Mutating a nanobody against a bacterial DUF1801 protein

The target, a bacterial DUF1801 domain-containing protein: MTDNQKTDVDAFLRDTQLVSPENHALIIAIRDMFRKADASFGETIKYGGLVFMSGKDLVGGIFVYRKHLSIEFSVGAGFADPDGFLEGKGKHRRHLKIRTMADLEAKKVATYIAQTVPETGAP

The starting nanobody: QVQLQESGGGLVQAGGSLRLSCAASGSIDDIRSMGWYRQAPGKEREFVAAIYWLGYTEYADSVKGRFTISRDNAKNTVYLQMNSLKPEDTAVYYCAVSDYDDDLTLYWGQGTQVTVSS

The predicted pose of the binder on its target:
């Protein structure tokens, strides 16, 4: 993450805190989940949201809409989704719609974020 | 099912100002951003400015410092304040919305002509 990208993320988070403390809290919680999944993810602001990079690949992001927040996964169509929580009609992209902090547990957000990290071992 | 209506274009002398408006109606809850693109005769359509739901803004380098995008949430309307206009700003200006939830798809208004005379 370059100094400009870090400055953009800090400004985005500061501005979000002022405009929407509720969305700010959600963004921080979700960001922590991405960091726990892979501490090496790059972070930057793109498309008006906080996005996470694995090398040059955008793997996911957090985006705020009028009445909800979405966690988007670039290759979410390939994720395991036994409860059917993922939404989206794109060829590769899927998302989770989040309205409250309770939704993070209820929609098992951490398990989807874990799937953005390639498997590193084989049995 | 989003309808976009642009207004505010016209003829103005170099150094002057114009304010464009774009009103959105219909299913607006899935719109992530509203913004403006422009197309001069014989050129490709180019990005001008965008505003996202949290108020984050982006500008093309060619307009930064001269143009300001803003939004009135109560009216679902975005504005483009264009100051210090140059003949090079002459183009049809299109309101655009993005629906990033399903795909990176831009939906366009009908456009409004801006002509800057020297």
């Amino acid at each position: 993450m370059t100094d400009n990208q870090k400055t953009d993320v800090d400004a985005f988070l500061r501005d979000t805190q002022l405009v929407s403390p509720e969305n700010h809290a959600l963004i921080i919680a979700i960001r922590d989940m991405f960091r726990k999944a892979d501490a090496s993810f790059g972070e930057t602001i793109k498309y008006g949201g906080l996005v996470f990079m694995s090398g040059k690949d955008l793997v996911g992001g957090i985006f705020v809409y009028r009445k909800h927040l979405s966690i988007e996964f670039s290759v979410g169509a390939g994720f395991a989704d036994p409860d059917g929580f993922l939404e989206g009609k794109g060829k590769h992209r899927r998302h989770l719609k989040i309205r409250t902090m309770a939704d993070l547990e209820a929609k098992k957000v951490a398990t989807y974020i874990a799937q953005t990290v390639p498997e590193t071992g084989a049995p | 099912q989003v309808q976009l209506q642009e207004s505010g274009g016209g003829l103005v002398q170099a150094g002057g100002s114009l304010r464009l408006s774009c009103a959105a109606s219909g299913s607006i809850d899935d719109i992530r951003s509203m913004g403006w693109y422009r197309q001069a005769p014989g050129k490709e359509r180019e990005f001008v400015a965008a505003i996202y739901w949290l108020g984050y803004t982006e500008y093309a380098d060619s307009v930064k410092g001269r143009f300001t995008i803003s939004r009135d949430n109560a009216k679902n309307t975005v504005y483009l304040q264009m100051n210090s206009l140059k003949p090079e700003d002459t183009a049809v200006y299109y309101c655009a919305v993005s629906d990033y939830d399903d795909d990176l798809t831009l939906y366009w208004g009908q456009g409004t002509q801006v002509t800057v005379s020297s």

The site spans a helical face of the target (D8 to V19), strand residues including I45, F63, V64 and E72, and loops bearing Y47, G48, Y65, R66, K67 and R93. No experiments stand behind these structures or binding outcomes; all are predictions. Numbering is sequential along each chain, with no antibody scheme. Every candidate mutates the parent sequence, meaning the best nanobody so far, and is compared with it.

The D29T+Y52K variant is predicted to bind far less tightly than the parent sequence. In the parent, D29 in CDR1 forms salt bridges with target R66 and K67, while Y52 in CDR2 lies against target Y47 and G48. The variant has no reliable modelled placement, and either mutation could be responsible.

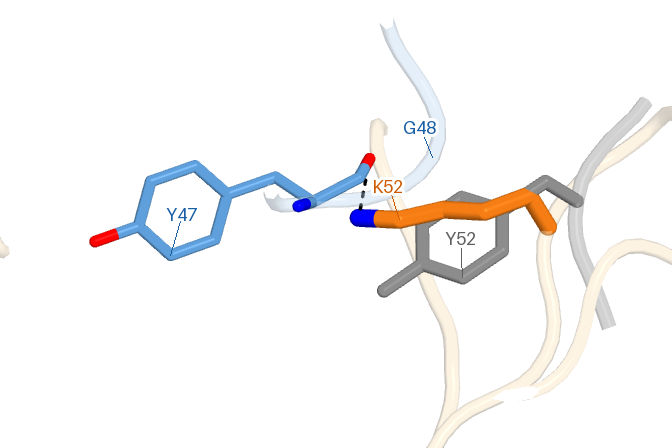
Y52K beside target Y47 and G48, with the old side chain gray, the new one orange and target residues blue. These views use one predicted model apiece and draw its polar contacts as dashes; the text goes by what most predictions agree on, which may be fewer bonds.

Y52R alone is predicted to be highly detrimental, again leaving the complex uncertain. A flexible, charged arginine is probably a poor substitute for a ring resting on target Y47 and G48.

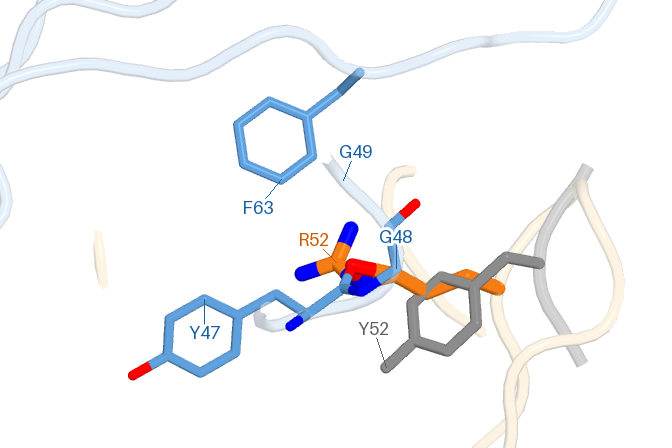
Y52R near target Y47, G48 and F63.

R32L+Y100I gives a stronger predicted binder and becomes the parent sequence. In CDR1, leucine keeps the contact with target F63 and Y65 but gives up arginine's hydrogen bond to Y65 and salt bridge to E72. In CDR3, Y100 touched target E72 and R93; isoleucine meets Y47, F63 and E72, and its backbone hydrogen-bonds to Y65. Nonpolar side chains plausibly suit this aromatic patch, though neither mutation is isolated.

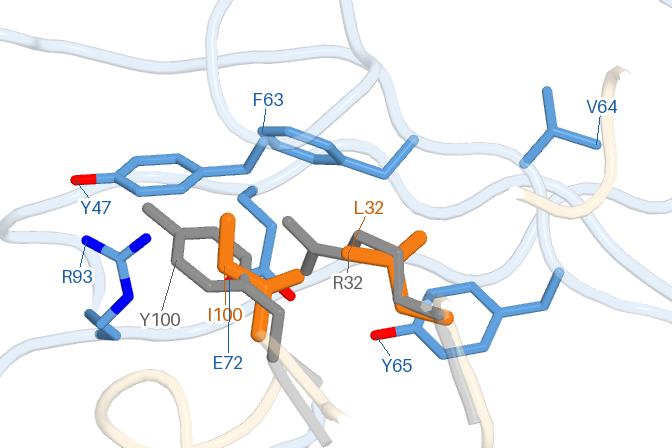
R32L+Y100I among target Y47, F63, Y65, E72 and R93.

When you put in W53L+I100Y, predicted affinity falls. In CDR2, leucine retains tryptophan's contacts with target Y65 and R66 but misses V64, and binder L54 leaves target F12. Y100 adds hydrogen bonds to target R93, so the smaller side chain at 53 may be the cost, but the pair cannot be separated.

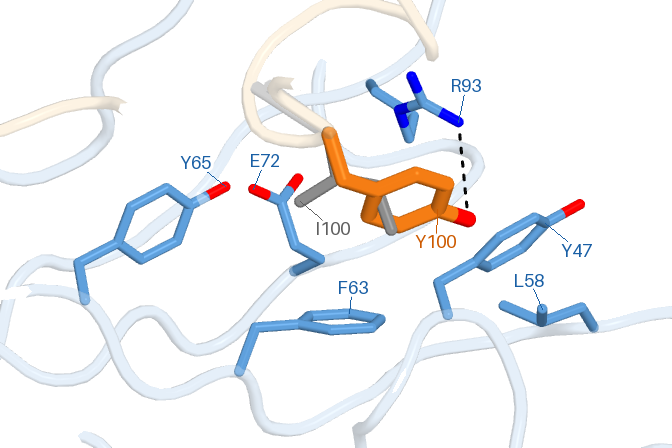
I100Y with target Y47, F63, Y65, E72 and R93.

D29L comes out as a loss for predicted complex formation. Leucine only grazes target R66 and K67, where aspartate made salt bridges. Binder D30 picks up hydrogen bonds to target K67 and H68, apparently too little to replace the charge pairing.

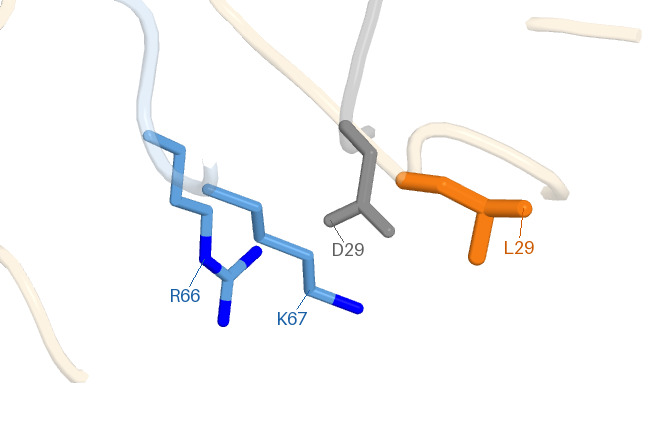
D29L beside target R66 and K67.

Given L32F+Y52H, predicted binding drops sharply. Phenylalanine adds bulk where leucine met target F63 and Y65, and histidine offers Y47 and G48 a smaller, more polar ring. With no dependable model of the complex, the cause stays open.

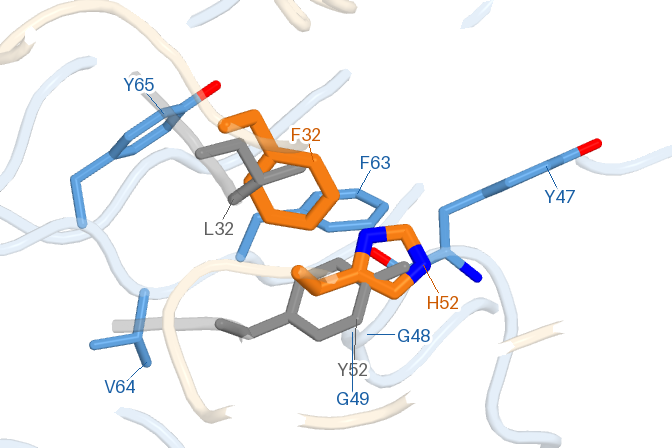
L32F+Y52H near target Y47, G48, F63 and Y65.

The D29R variant is expected to bind less tightly than the parent. The salt bridges to target R66 and K67 disappear, and arginine sits near the likewise positive target K97. Together with D29L, this suggests that the basic loop favors an acidic partner.

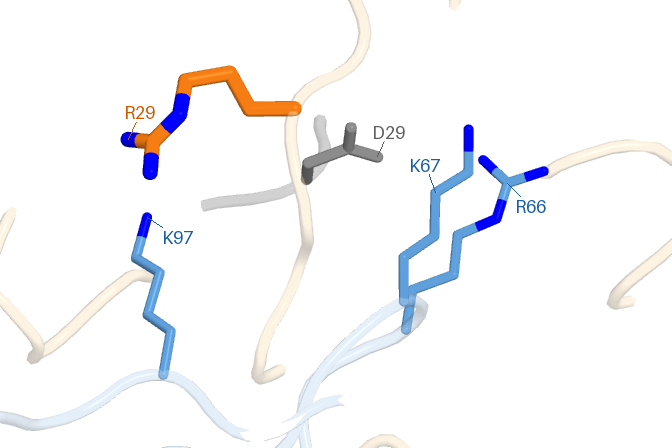
D29R with target R66, K67 and K97.

D101E, in CDR3, is predicted to be beneficial and joins the parent sequence. Aspartate touched and hydrogen-bonded to target H95. Glutamate, one methylene longer, also lies against Y65 and S70, hydrogen-bonds to H68 and S70, and forms a salt bridge with K97. Both acids sit near target E72, so the gain probably comes from reaching new partners.

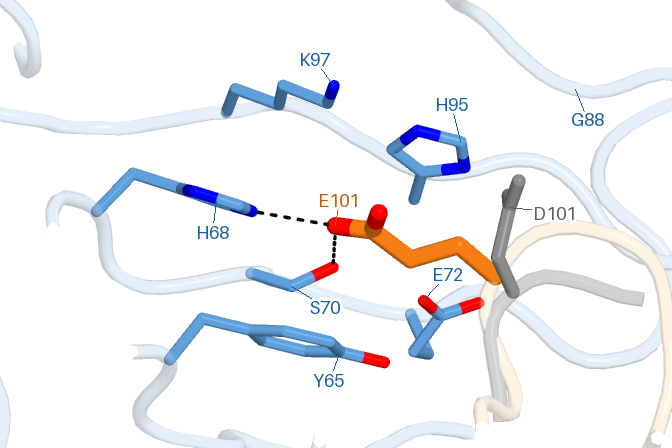
D101E among target Y65, H68, S70, E72, H95 and K97.

L32N makes an equivalent predicted binder, so leucine stays. Asparagine keeps target Y65 but loses F63, while binder L54 and Y56 shift along the target helix. Position 32 apparently need not be hydrophobic.

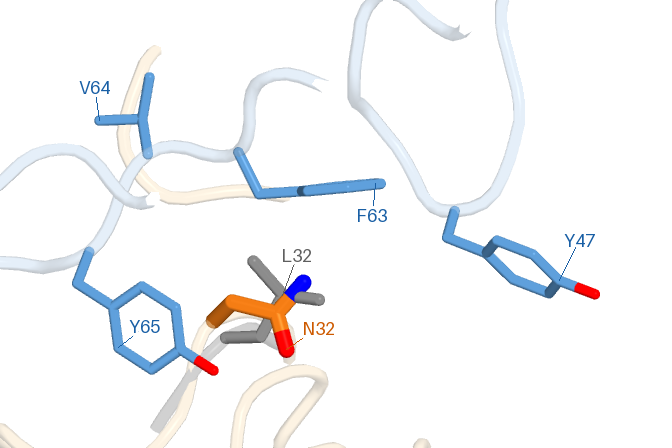
L32N beside target F63 and Y65.

Put in Y52W+L54P and modelled affinity falls. Tryptophan still covers target Y47 and G48, but proline trades leucine's contacts with T16 and V64 for D15 and V19, keeping F12. Binder W53 moves from target Y65 and R66 toward the helix, and binder Y56 loses target I45. Either the larger ring or the rigid proline could be displacing CDR2.

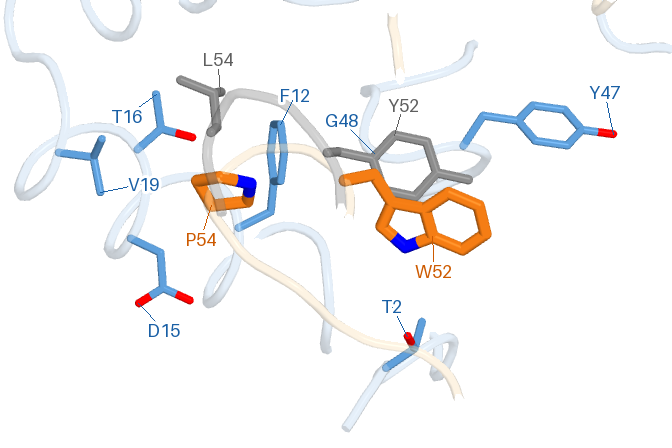
Y52W+L54P with target F12, D15, V19, Y47 and G48.

D30V makes no real difference to predicted binding and is left out. In this parent, the CDR1 aspartate only brushes target Y65 and K97, and valine brushes Y65, so there seems little to lose or gain.

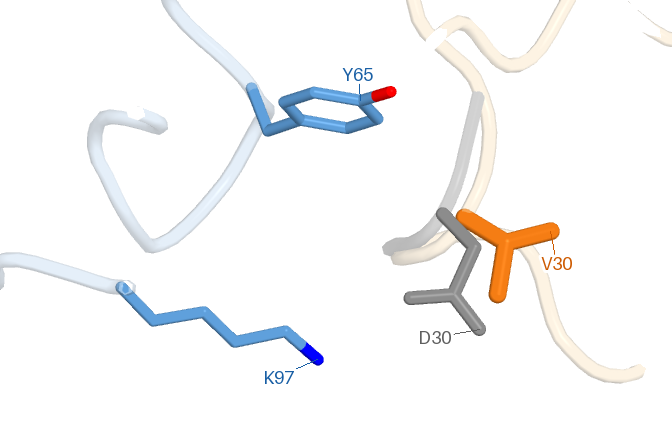
D30V near target Y65 and K97.

With I100D, predicted binding drops steeply. Isoleucine lay against target F63, with backbone hydrogen bonds to Y65 and R93. Aspartate instead bonds to target S70 and H95, close to the negative E72, while binder E101 loses target Y65 and H68. A second acid here probably sacrifices nonpolar contact and disturbs its neighbor's network.

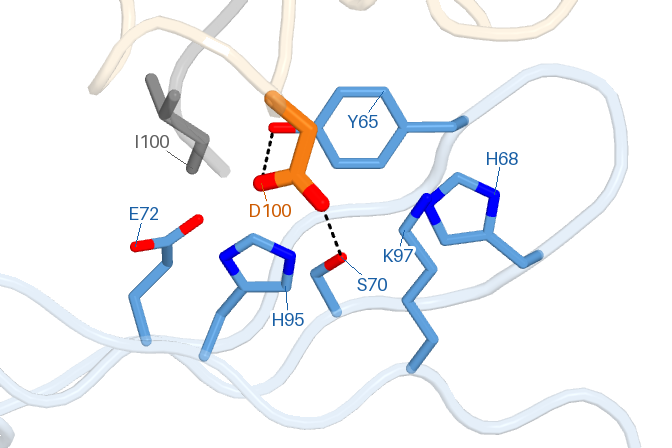
I100D, with the old binder laid onto the new pose, near target Y65, S70, E72 and H95.

The Y56F+I100T variant is predicted to bind less tightly than the parent. In CDR2, the ring at 56 moves from target I45 and G48 to F12 and D15. Threonine keeps the backbone bonds and adds hydrogen bonds to target Y65 and E72, but leaves F63, and binder E101 loses its salt bridge to target K97. Either mutation may contribute.

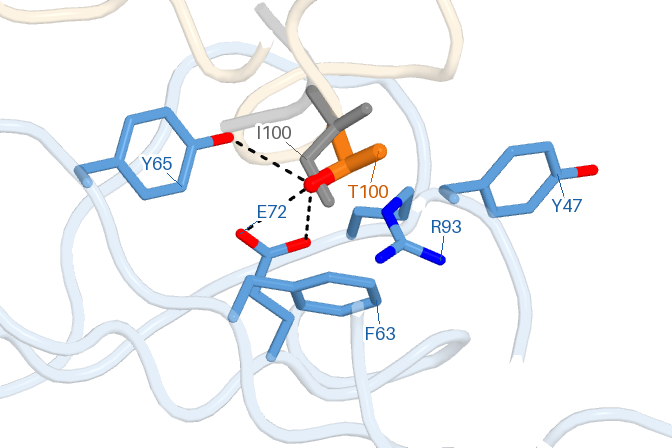
I100T among target Y47, F63, Y65, E72 and R93.

L54G+Y56W is predicted to be beneficial, and both mutations enter the parent sequence. Leucine rested on target F12, T16 and V64, whereas glycine hardly meets the surface. Tryptophan keeps tyrosine's contact with target I45, gives up G48, and extends over D8, A11 and F12. Removing leucine may make room for the broad indole on the helix, though the two are only tried together.

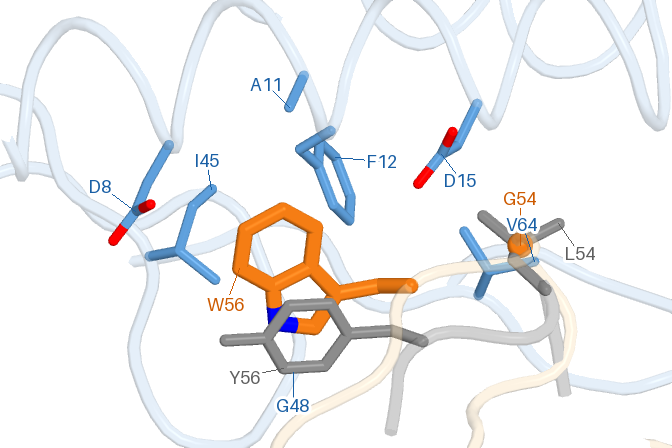
L54G+Y56W with target D8, A11, F12 and I45.

I100G is a weaker predicted binder than the parent. Its contacts with target F63 and E72 vanish, as do its backbone bonds. Binder D99 also loses target Y65, and binder E101 loses Y65 and H68, suggesting that isoleucine helps hold CDR3 in position.

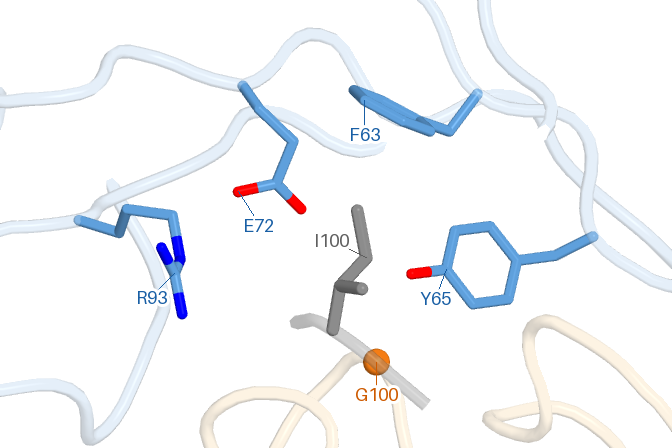
I100G near target F63, Y65, E72 and R93.

When you introduce Y52F+D102I, predicted affinity holds, and the parent is unchanged. Phenylalanine covers target Y47 and G48 as tyrosine did, so the hydroxyl looks dispensable. In CDR3, D102 only skimmed the target around G88 to G90, and isoleucine makes no lasting contact. Binder E101 loses hydrogen bonds to target H68 and S70, so contacts alone do not explain the tie.

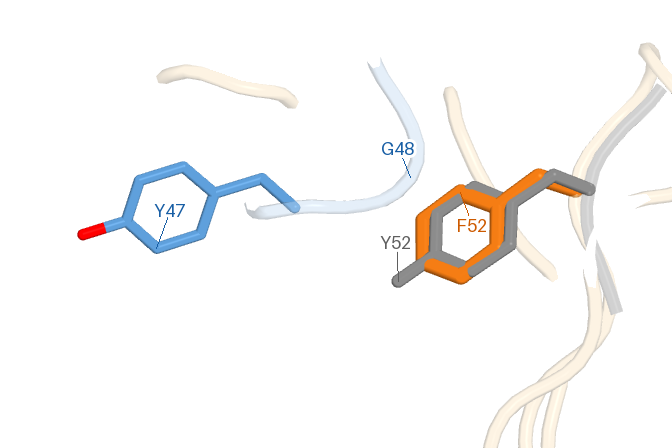
Y52F beside target Y47 and G48.

D30N+I100G amounts to a predicted loss of binding. Asparagine stays at the fringe near target Y65, much like aspartate. Glycine again gives up target F63 and E72, and binder D99 and E101 lose the same partners as with I100G alone, making glycine the likely cause.

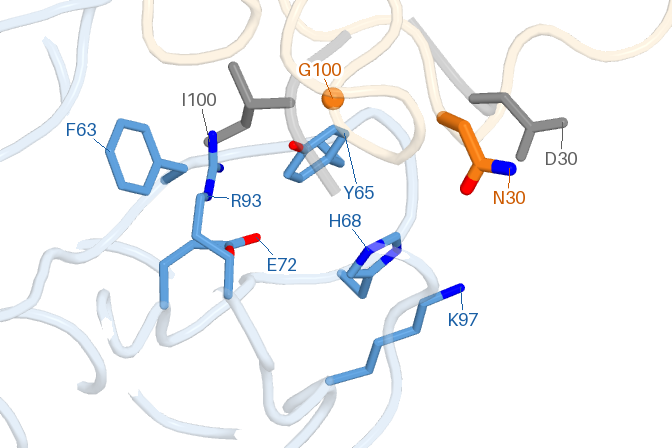
D30N+I100G near target F63, Y65, E72, R93 and K97.

The best design overall carries R32L+L54G+Y56W+Y100I+D101E. It is predicted to bind far better than the start, with a confidently modelled interface.

Its sequence: QVQLQESGGGLVQAGGSLRLSCAASGSIDDILSMGWYRQAPGKEREFVAAIYWGGWTEYADSVKGRFTISRDNAKNTVYLQMNSLKPEDTAVYYCAVSDIEDDLTLYWGQGTQVTVSS

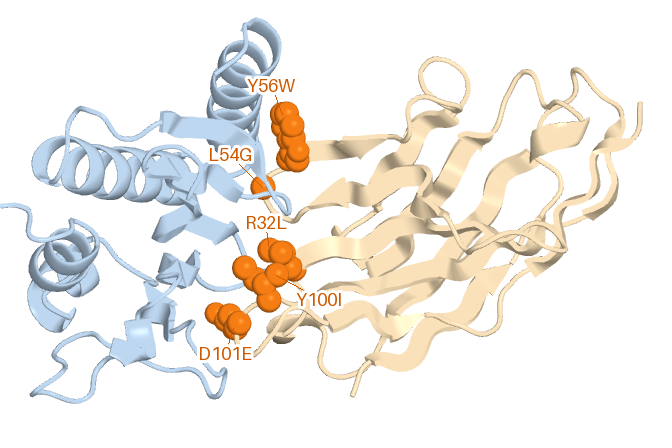
The whole final complex, with the target pale blue, the binder pale orange and side chains that differ from the start as orange spheres.

For this target, the predictions favor an acid at binder position 29, facing target R66 and K67, and tyrosine or phenylalanine at 52, over Y47 and G48. They favor keeping tryptophan at 53 against target V64, Y65 and R66, and pairing glycine at 54 with tryptophan at 56 to cover the helix and I45. In CDR3, they favor isoleucine at 100 against target F63, with glutamate at 101 reaching H68, S70 and K97. Position 32 accepts leucine or asparagine, and 30 and 102 appear permissive.

The predictions argue against leucine or arginine at 29, a positive charge at 52, and glycine or especially aspartate at 100. Proline at 54, phenylalanine at 32 and histidine at 52 merit caution, but each appears only alongside another mutation.